Variants of a minibinder against riboflavin kinase

The target is riboflavin kinase from Bdelloidea, with the sequence: MIKSPFPYFTLGTIVRGFGRGSKELGCPTANLDETAVEKLPSSIDEGVYYGWAQLLTKDNNNNELYEMVASVGRNPFYHGKTKTLEAHLMHDFEHDFYGEKLKIVLLGEIRKMTTFKNAGELALAIQNDISKARHELDSDQCRQYLNHPFFTK

The starting design, a minibinder of 94 residues, has the sequence: GIDEAIDTLLELIEVGEKHAAKEKKAELVFFVSMIRRHFLYAPEQYPEETIDALEFAIEAVKEAYREYGVPPDEERLKELFKEIEEKVRKLREQ

Predicted complex (target, then binder):
Amino acid sequence: MIKSPFPYFTLGTIVRGFGRGSKELGCPTANLDETAVEKLPSSIDEGVYYGWAQLLTKDNNNNELYEMVASVGRNPFYHGKTKTLEAHLMHDFEHDFYGEKLKIVLLGEIRKMTTFKNAGELALAIQNDISKARHELDSDQCRQYLNHPFFTK
Amino acid sequence: GIDEAIDTLLELIEVGEKHAAKEKKAELVFFVSMIRRHFLYAPEQYPEETIDALEFAIEAVKEAYREYGVPPDEERLKELFKEIEEKVRKLREQ
């Protein structure tokens, strides 16, 4: 059952994630722009979320939606007051999308951000994040959003 | 220094992504992003916490590569792991 604050719909511009220097050496993620982050309600705080994403490019002929795991957290390279919203589309793309638009719907929370005692515990948590997202998104209740007017228009 | 160690870790991640199993690449990208969120900081001071975070990140990347199908015997990855581990060891000795 999807419950408040979900579904949460937002449109953002994909911006460069935090990397070193002028080169794009960081992880290729869909970081959404500052305005999209500032609009997040307080009830969507630091955590891991699941939903659908639609990449708006000239080459997205079928307006395809992707399974998505999103993370909300603090900027690791600044004093920690600035939140980031990173969308991880469960699809293998051949290039980055900086400057493109991304429509997303958040449909549920997987977990809060937390600390881990060792690398094994982190790996298990992330594996669970992925499995849970795919399981929840396979439900009729989540699949109905694939036809939602937010994405079809 | 610490900057070089972080750069080497980022290169290790980039190379690993290119060698990951196709169906697992998106999952690896997510895993690496979470490592960055949890453990990598650009410290304005040079405390032992940053070195500890680098050591943890190295081990977490090894776990990710095992789980997500990055070939363990790929020569460039072996070289990068050796390089980052040596850089971290030198930082610990300072």
């Amino acid at each position: 059952m999807i419950k408040s604050p979900f579904p949460y719909f937002t449109l953002g511009t994909i911006v460069r994630g935090f990397g070193r220097g002028s080169k794009e050496l960081g992880c290729p993620t869909a970081n959404l722009d500052e305005t999209a982050v500032e609009k997040l309600p307080s009830s969507i705080d630091e955590g891991v979320y699941y939903g659908w994403a639609q990449l708006l490019t000239k080459d997205n002929n079928n307006n395809e939606l992707y399974e998505m795991v999103a993370s909300v957290g603090r900027n690791p390279f600044y004093h920690g007051k600035t939140k980031t919203l990173e969308a991880h589309l469960m699809h293998d793309f051949e290039h980055d999308f900086y400057g493109e638009k991304l429509k997303i719907v958040l449909l549920g929370e997987i977990r809060k951000m937390t600390t881990f005692k060792n690398a094994g515990e982190l790996a298990l948590a992330i594996q669970n994040d992925i499995s849970k997202a795919r399981h929840e998104l396979d439900s009729d209740q989540c699949r109905q959003y694939l036809n939602h007017p937010f994405f079809t228009k | 220094g610490i900057d070089e160690a972080i750069d080497t870790l980022l290169e290790l991640i980039e190379v690993g992504e290119k060698h990951a199993a196709k169906e697992k690449k998106a999952e690896l990208v997510f895993f690496v992003s979470m490592i960055r969120r949890h453990f990598l900081y650009a410290p304005e001071q040079y405390p032992e916490e940053t070195i500890d975070a680098l050591e943890f990140a190295i081990e977490a990347v090894k776990e990710a590569y095992r789980e997500y199908g990055v070939p363990p015997d790929e020569e460039r990855l072996k070289e990068l792991f050796k390089e980052i581990e040596e850089k971290v060891r030198k930082l610990r000795e300072q």

Every structure here is generated by a model, and every effect on binding is predicted from those structures rather than measured.

The first mutant changes M to E at position 34, in the binder's second helix, and computed binding goes down relative to the starting design, which serves as the reference. M34 rests against target M113 and I126, whereas the mutant cannot be placed on the target with confidence. A carboxylate is probably a poor partner for these nonpolar side chains.

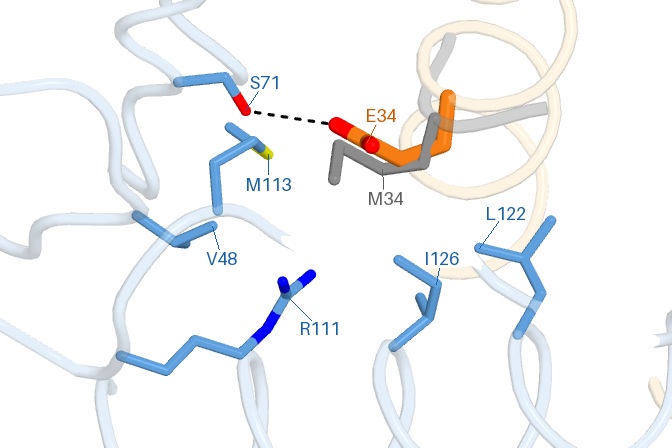
M to E at position 34, with the old side chain in gray, the new one in orange and target residues, including M113 and I126, in blue. Throughout, dashed lines are the polar contacts of just the one model drawn; only those that persist from model to model count as bonds in the text.

Changing M to W at position 34 also sends computed binding down. The model settles on no reliable arrangement, so whether tryptophan would reach target M113 and I126 is unknown. Nonpolar character alone seems insufficient, and the rigid indole may not fit where a flexible methionine does.

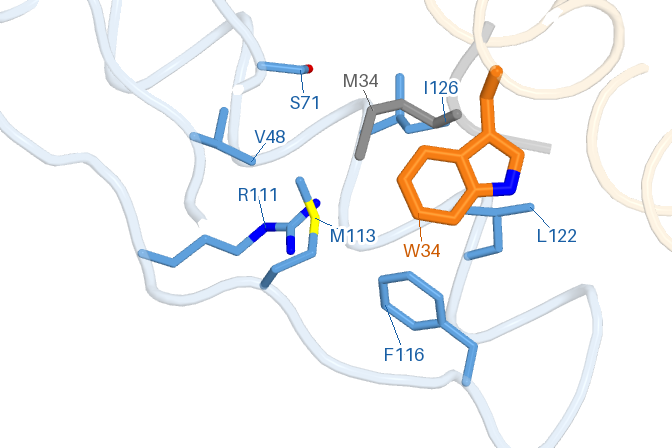
M to W at position 34, among target M113, F116, L122 and I126.

The next mutant combines D to V at position 3 with D to I at position 7, both in the first helix. Computed binding goes down. Each aspartate forms a salt bridge with target R20 in the reference, and neither replacement can pair with a charge. That loss is a plausible cause, although the mutant's placement is uncertain and the two changes cannot be separated.

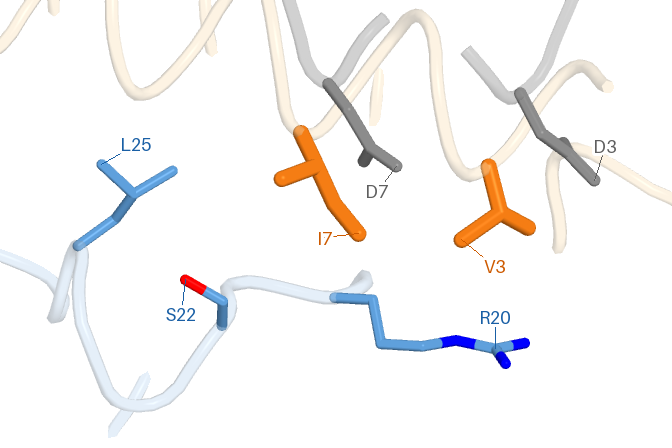
D to V at position 3 and D to I at position 7, near target R20, S22 and L25.

With I to Y at position 35, in the second helix, computed binding goes down. I35 only grazes target L122, and the mutant yields no dependable complex, so the contacts do not explain the result.

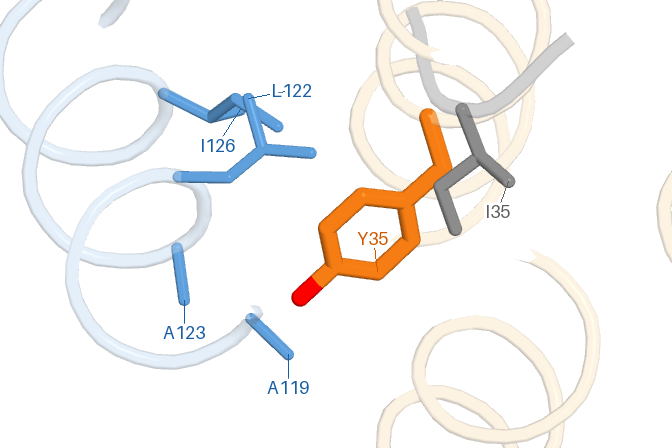
I to Y at position 35, beside target A119, L122, A123 and I126.

Farther along that helix, Y to V at position 41 leaves computed binding about the same. Y41 brushes target P76 and F77, and valine keeps a marginal contact with P76. The ring appears to contribute little in this setting, and the change is not carried forward.

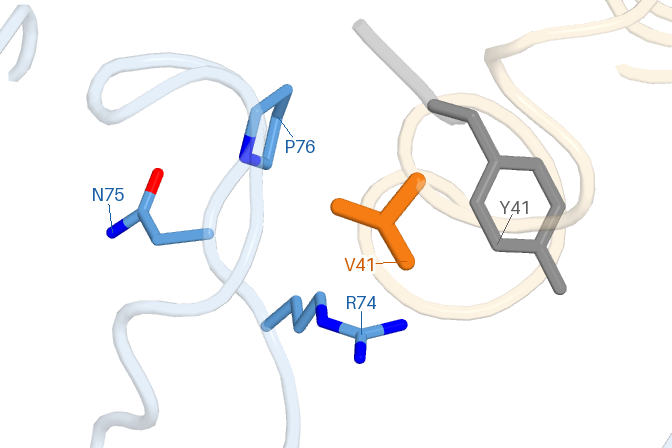
Y to V at position 41, near target R74, N75 and P76, with the old binder laid onto the new pose.

Pairing D to G at position 7 with E to L at position 27 takes computed binding down sharply. In the reference, D7 pairs with target R20, while E27, in the second helix, lies against target I130 and pairs with R134. The mutant has no trustworthy placement, but neither new residue can form a salt bridge, and glycine may also loosen the first helix. Either change could contribute.

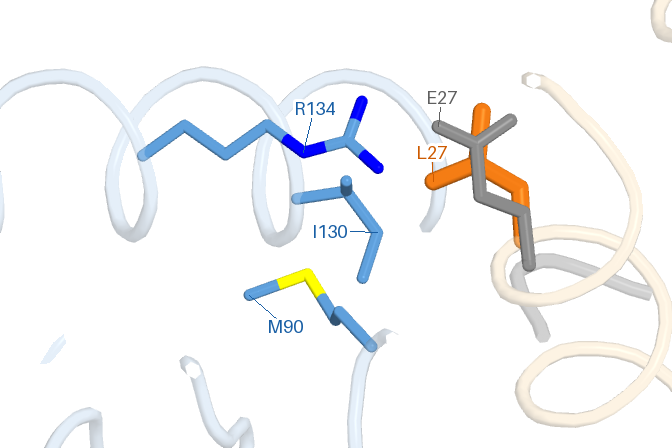
E to L at position 27, with target M90, I130 and R134.

Made alone, E to Y at position 27 brings computed binding down. Tyrosine could in principle cover target I130, but it offers R134 no negative charge. Its actual contacts are unresolved, yet the result suggests that the glutamate matters independently of position 7.

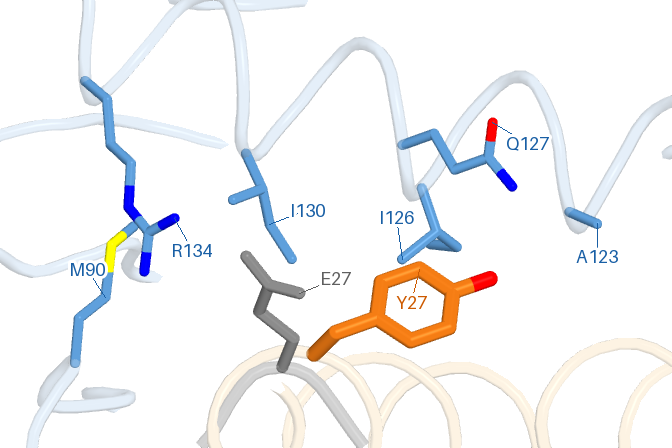
E to Y at position 27, near target Q127, I130 and R134.

After a change of S to F at position 33, in the second helix, computed binding goes down. The serine hydroxyl forms hydrogen bonds with target E86 and H88. Phenylalanine cannot replace them and probably crowds this polar site, though the modelled complex is too uncertain to show it.

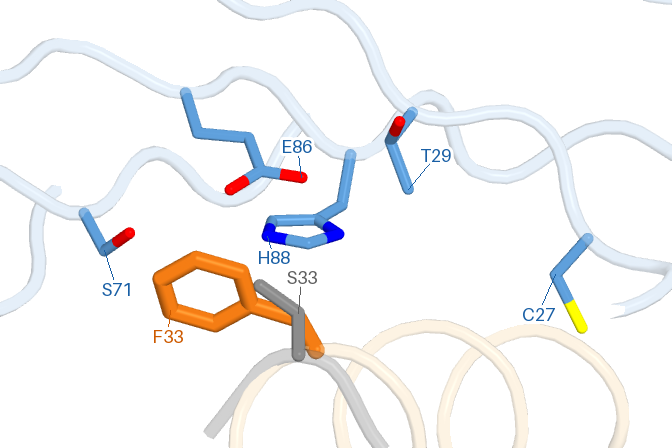
S to F at position 33, facing target T29, E86 and H88.

The mutant with R to Y at position 37 sees computed binding go down. One helical turn beyond S33, R37 hydrogen bonds to target S71 and T84, lies along S71, G73 and E86, and forms a salt bridge with E86. No clear binding mode emerges for the mutant, whose tyrosine lacks both the charge and the several hydrogen bond donors of arginine.

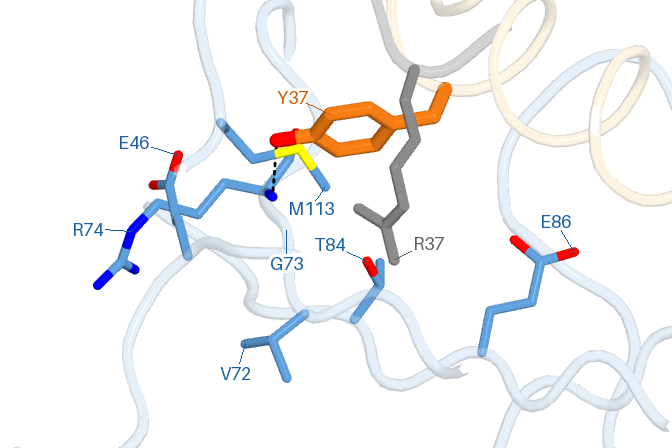
R to Y at position 37, with target G73, T84 and E86.

For M to L at position 34, computed binding goes down. Leucine is nonpolar and similar in size to the methionine that meets target M113 and I126, yet this mutant also lacks a reliable placement. Taken with the glutamate and tryptophan results, this suggests that the site prefers a slender, flexible, unbranched nonpolar chain.

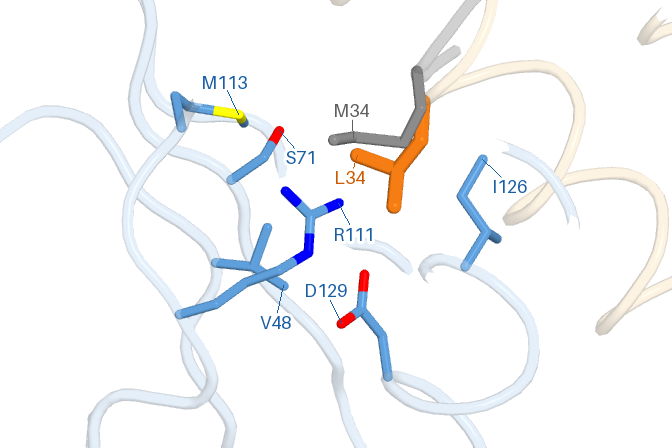
M to L at position 34, among target V48, S71, M113 and I126.

Changing R to A at position 37 moves computed binding down. A methyl group cannot reproduce the polar bonds to target S71, T84 and E86, and the mutant's position on the target is unsettled. Since a small and a large replacement both fare worse, loss of the arginine's interactions is a likelier explanation than crowding.

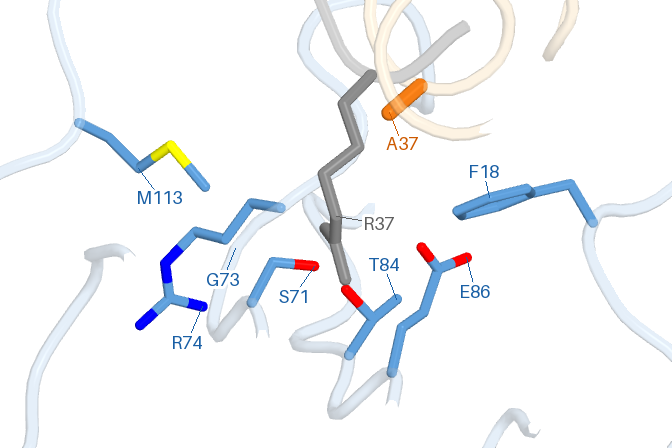
R to A at position 37, near target S71, G73, T84 and E86.

Another mutant joins D to E at position 3 with E to I at position 63, in the third helix, and computed binding goes up by a large margin. E63 hardly reaches target A123, whereas I63 sits against both A119 and A123. E3 makes no steady contact in this model, giving up the salt bridge from D3 to target R20. Elsewhere, binder I6, D7 and K24 gain packing against target F77, R20 and D92, respectively, while binder K25 and F39 lose their contacts with target D92 and L122. Covering the two alanines with a nonpolar side chain is a plausible source of the gain, but neither change is tested alone. Both are carried forward, and this mutant becomes the reference.

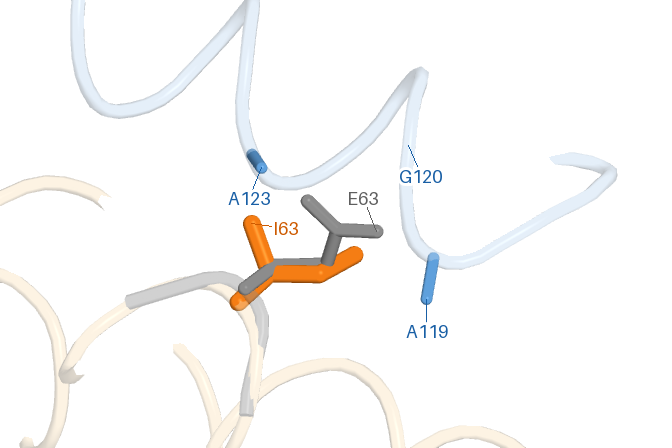
E to I at position 63, beside target A119, G120 and A123.

On this reference, L to R at position 10 together with E to D at position 17 drives computed binding far down. Both lie in the first helix, where L10 only skims target R20, and R10, E17 and D17 have no steady target partner. The binder shifts, and its I6 and D7 lose hold of target F77 and R20. Repulsion between the new arginine and target R20 may contribute, but the direct contacts do not establish a cause.

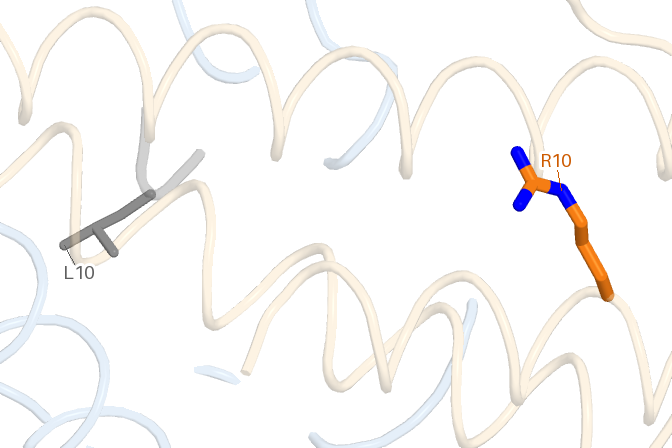
L to R at position 10, with the old binder laid onto the new pose and no target residue close enough to be drawn.

With D to P at position 7, computed binding goes down steeply. D7 both lies against target R20 and forms a salt bridge with it, while proline has no lasting contact. The binder moves, and its K24 parts from target D92 and E94. Beyond removing the charge, proline lacks a backbone amide hydrogen and may distort the first helix.

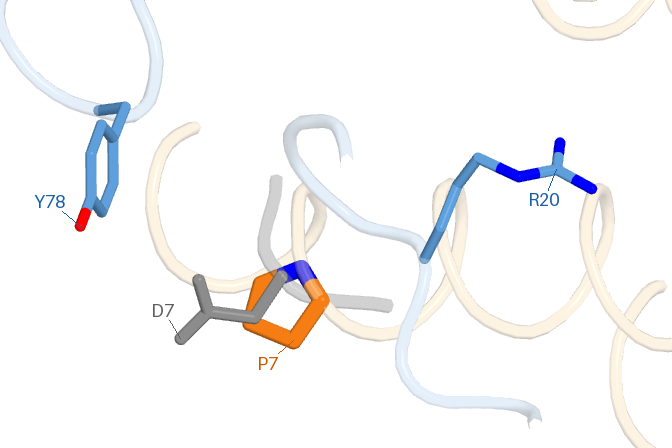
D to P at position 7, with target R20 and Y78.

The combination of D to A at position 7 and E to I at position 27 sends computed binding down. A7 has no steady contact with target R20, and I27 stays against target I130 but loses the salt bridge to R134. Contacts around target D92 also rearrange. Keeping the nonpolar contact apparently does not make up for losing both charge pairs, in line with the other mutants at these positions.

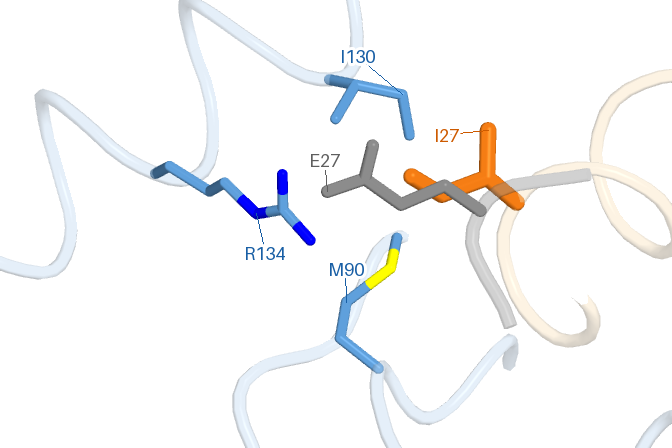
E to I at position 27, near target M90, I130 and R134.

When F to Y at position 30 accompanies H to Y at position 38, both in the second helix, computed binding goes down a long way. Y30 keeps the ring's contacts with target V69, H88, I126, D129 and I130, loses M90 and adds a hydrogen bond to D129. H38 hydrogen bonds to target R111 and rests on F116 and L122, whereas Y38 meets only target T115, and the binder shifts. The cost could come from burying a hydroxyl at position 30, from losing the histidine's interactions, or from both.

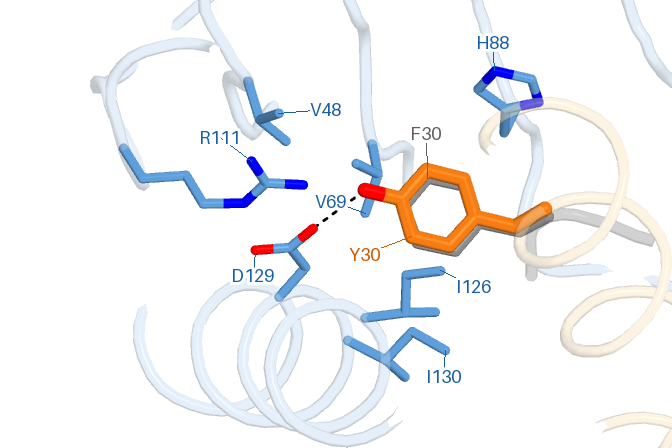
F to Y at position 30, surrounded by target V69, H88, I126, D129 and I130.

Following F to V at position 31, computed binding goes down. F31 spans A123, I126 and Q127 on a target helix, and valine reaches only I126. Binder Y68 picks up target Q127, but other packing is lost, including that of binder D7 against target R20. The smaller side chain probably leaves too much of the helix surface uncovered.

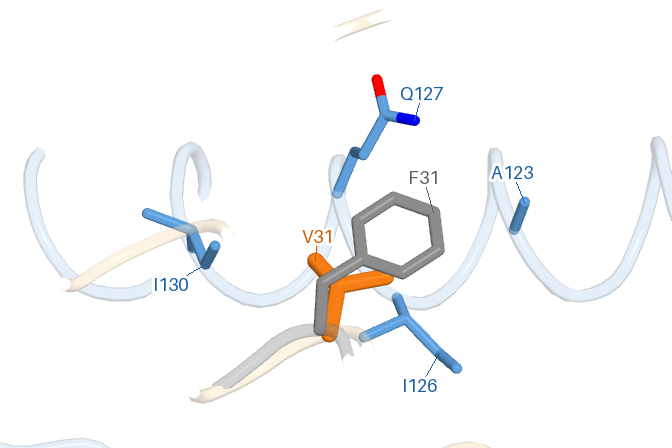
F to V at position 31, facing target A123, I126, Q127 and I130.

Changing P to V at position 43, near the end of the second helix, makes computed binding go up. P43 has no steady target contact, while V43 nestles against P76 and F77 in a target loop. Binder S33 gains a hydrogen bond to target T29, and binder R37 and H38 gain packing against target V72 and M113, respectively. Contacts with target M90 and a hydrogen bond to the backbone of target G73 are lost. Valine likely suits the two nonpolar rings, and removing proline may also let the helix end more regularly. The change is kept.

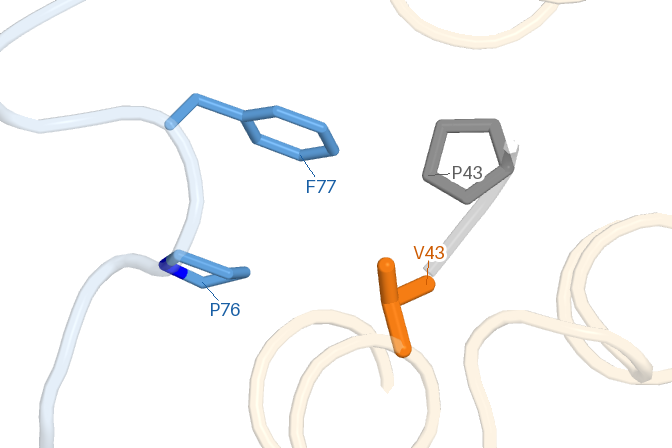
P to V at position 43, beside target P76 and F77, with the old binder laid onto the new pose.

The best design overall carries D to E at position 3, P to V at position 43 and E to I at position 63. Its computed binding is far above that of the starting design, and its interface is predicted with confidence.

Its sequence is: GIEEAIDTLLELIEVGEKHAAKEKKAELVFFVSMIRRHFLYAVEQYPEETIDALEFAIEAVKIAYREYGVPPDEERLKELFKEIEEKVRKLREQ

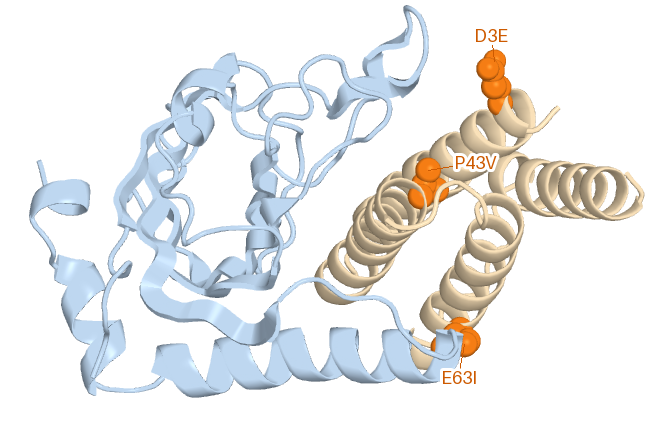
The whole final complex, with the target in pale blue, the binder in pale orange and the side chains that differ from the start as orange spheres.

The predictions favor a binder whose second helix supplies a closely fitted nonpolar core. That means phenylalanine at position 30 against target V69, H88, I126 and I130, a broad ring at position 31 over target A123 and Q127, and a flexible methionine at position 34 against target I126. Beside this core they favor polar side chains: a small serine at position 33, bonded to target T29 in the final model, and arginine at position 37, reaching target S71, T84 and E86. Histidine at position 38 links to target R111 and F116, although positions 30 and 38 are only tested together.

Toward the edges, the predictions favor acidic residues at positions 7 and 27, opposite target R20 and R134, and binder E3 also pairs with target R20 in the final model. Branched nonpolar side chains suit position 43, against target P76 and F77, and probably position 63, against target A119. Position 41 tolerates valine in the starting design, but its tyrosine makes broader contacts in the final complex, so that tolerance may not carry over. The changes to avoid are those that remove the charge pairs, put proline at position 7, add bulk at position 33 or 35, shrink position 31, or trade the methionine at position 34 for a charged, branched or bulky residue.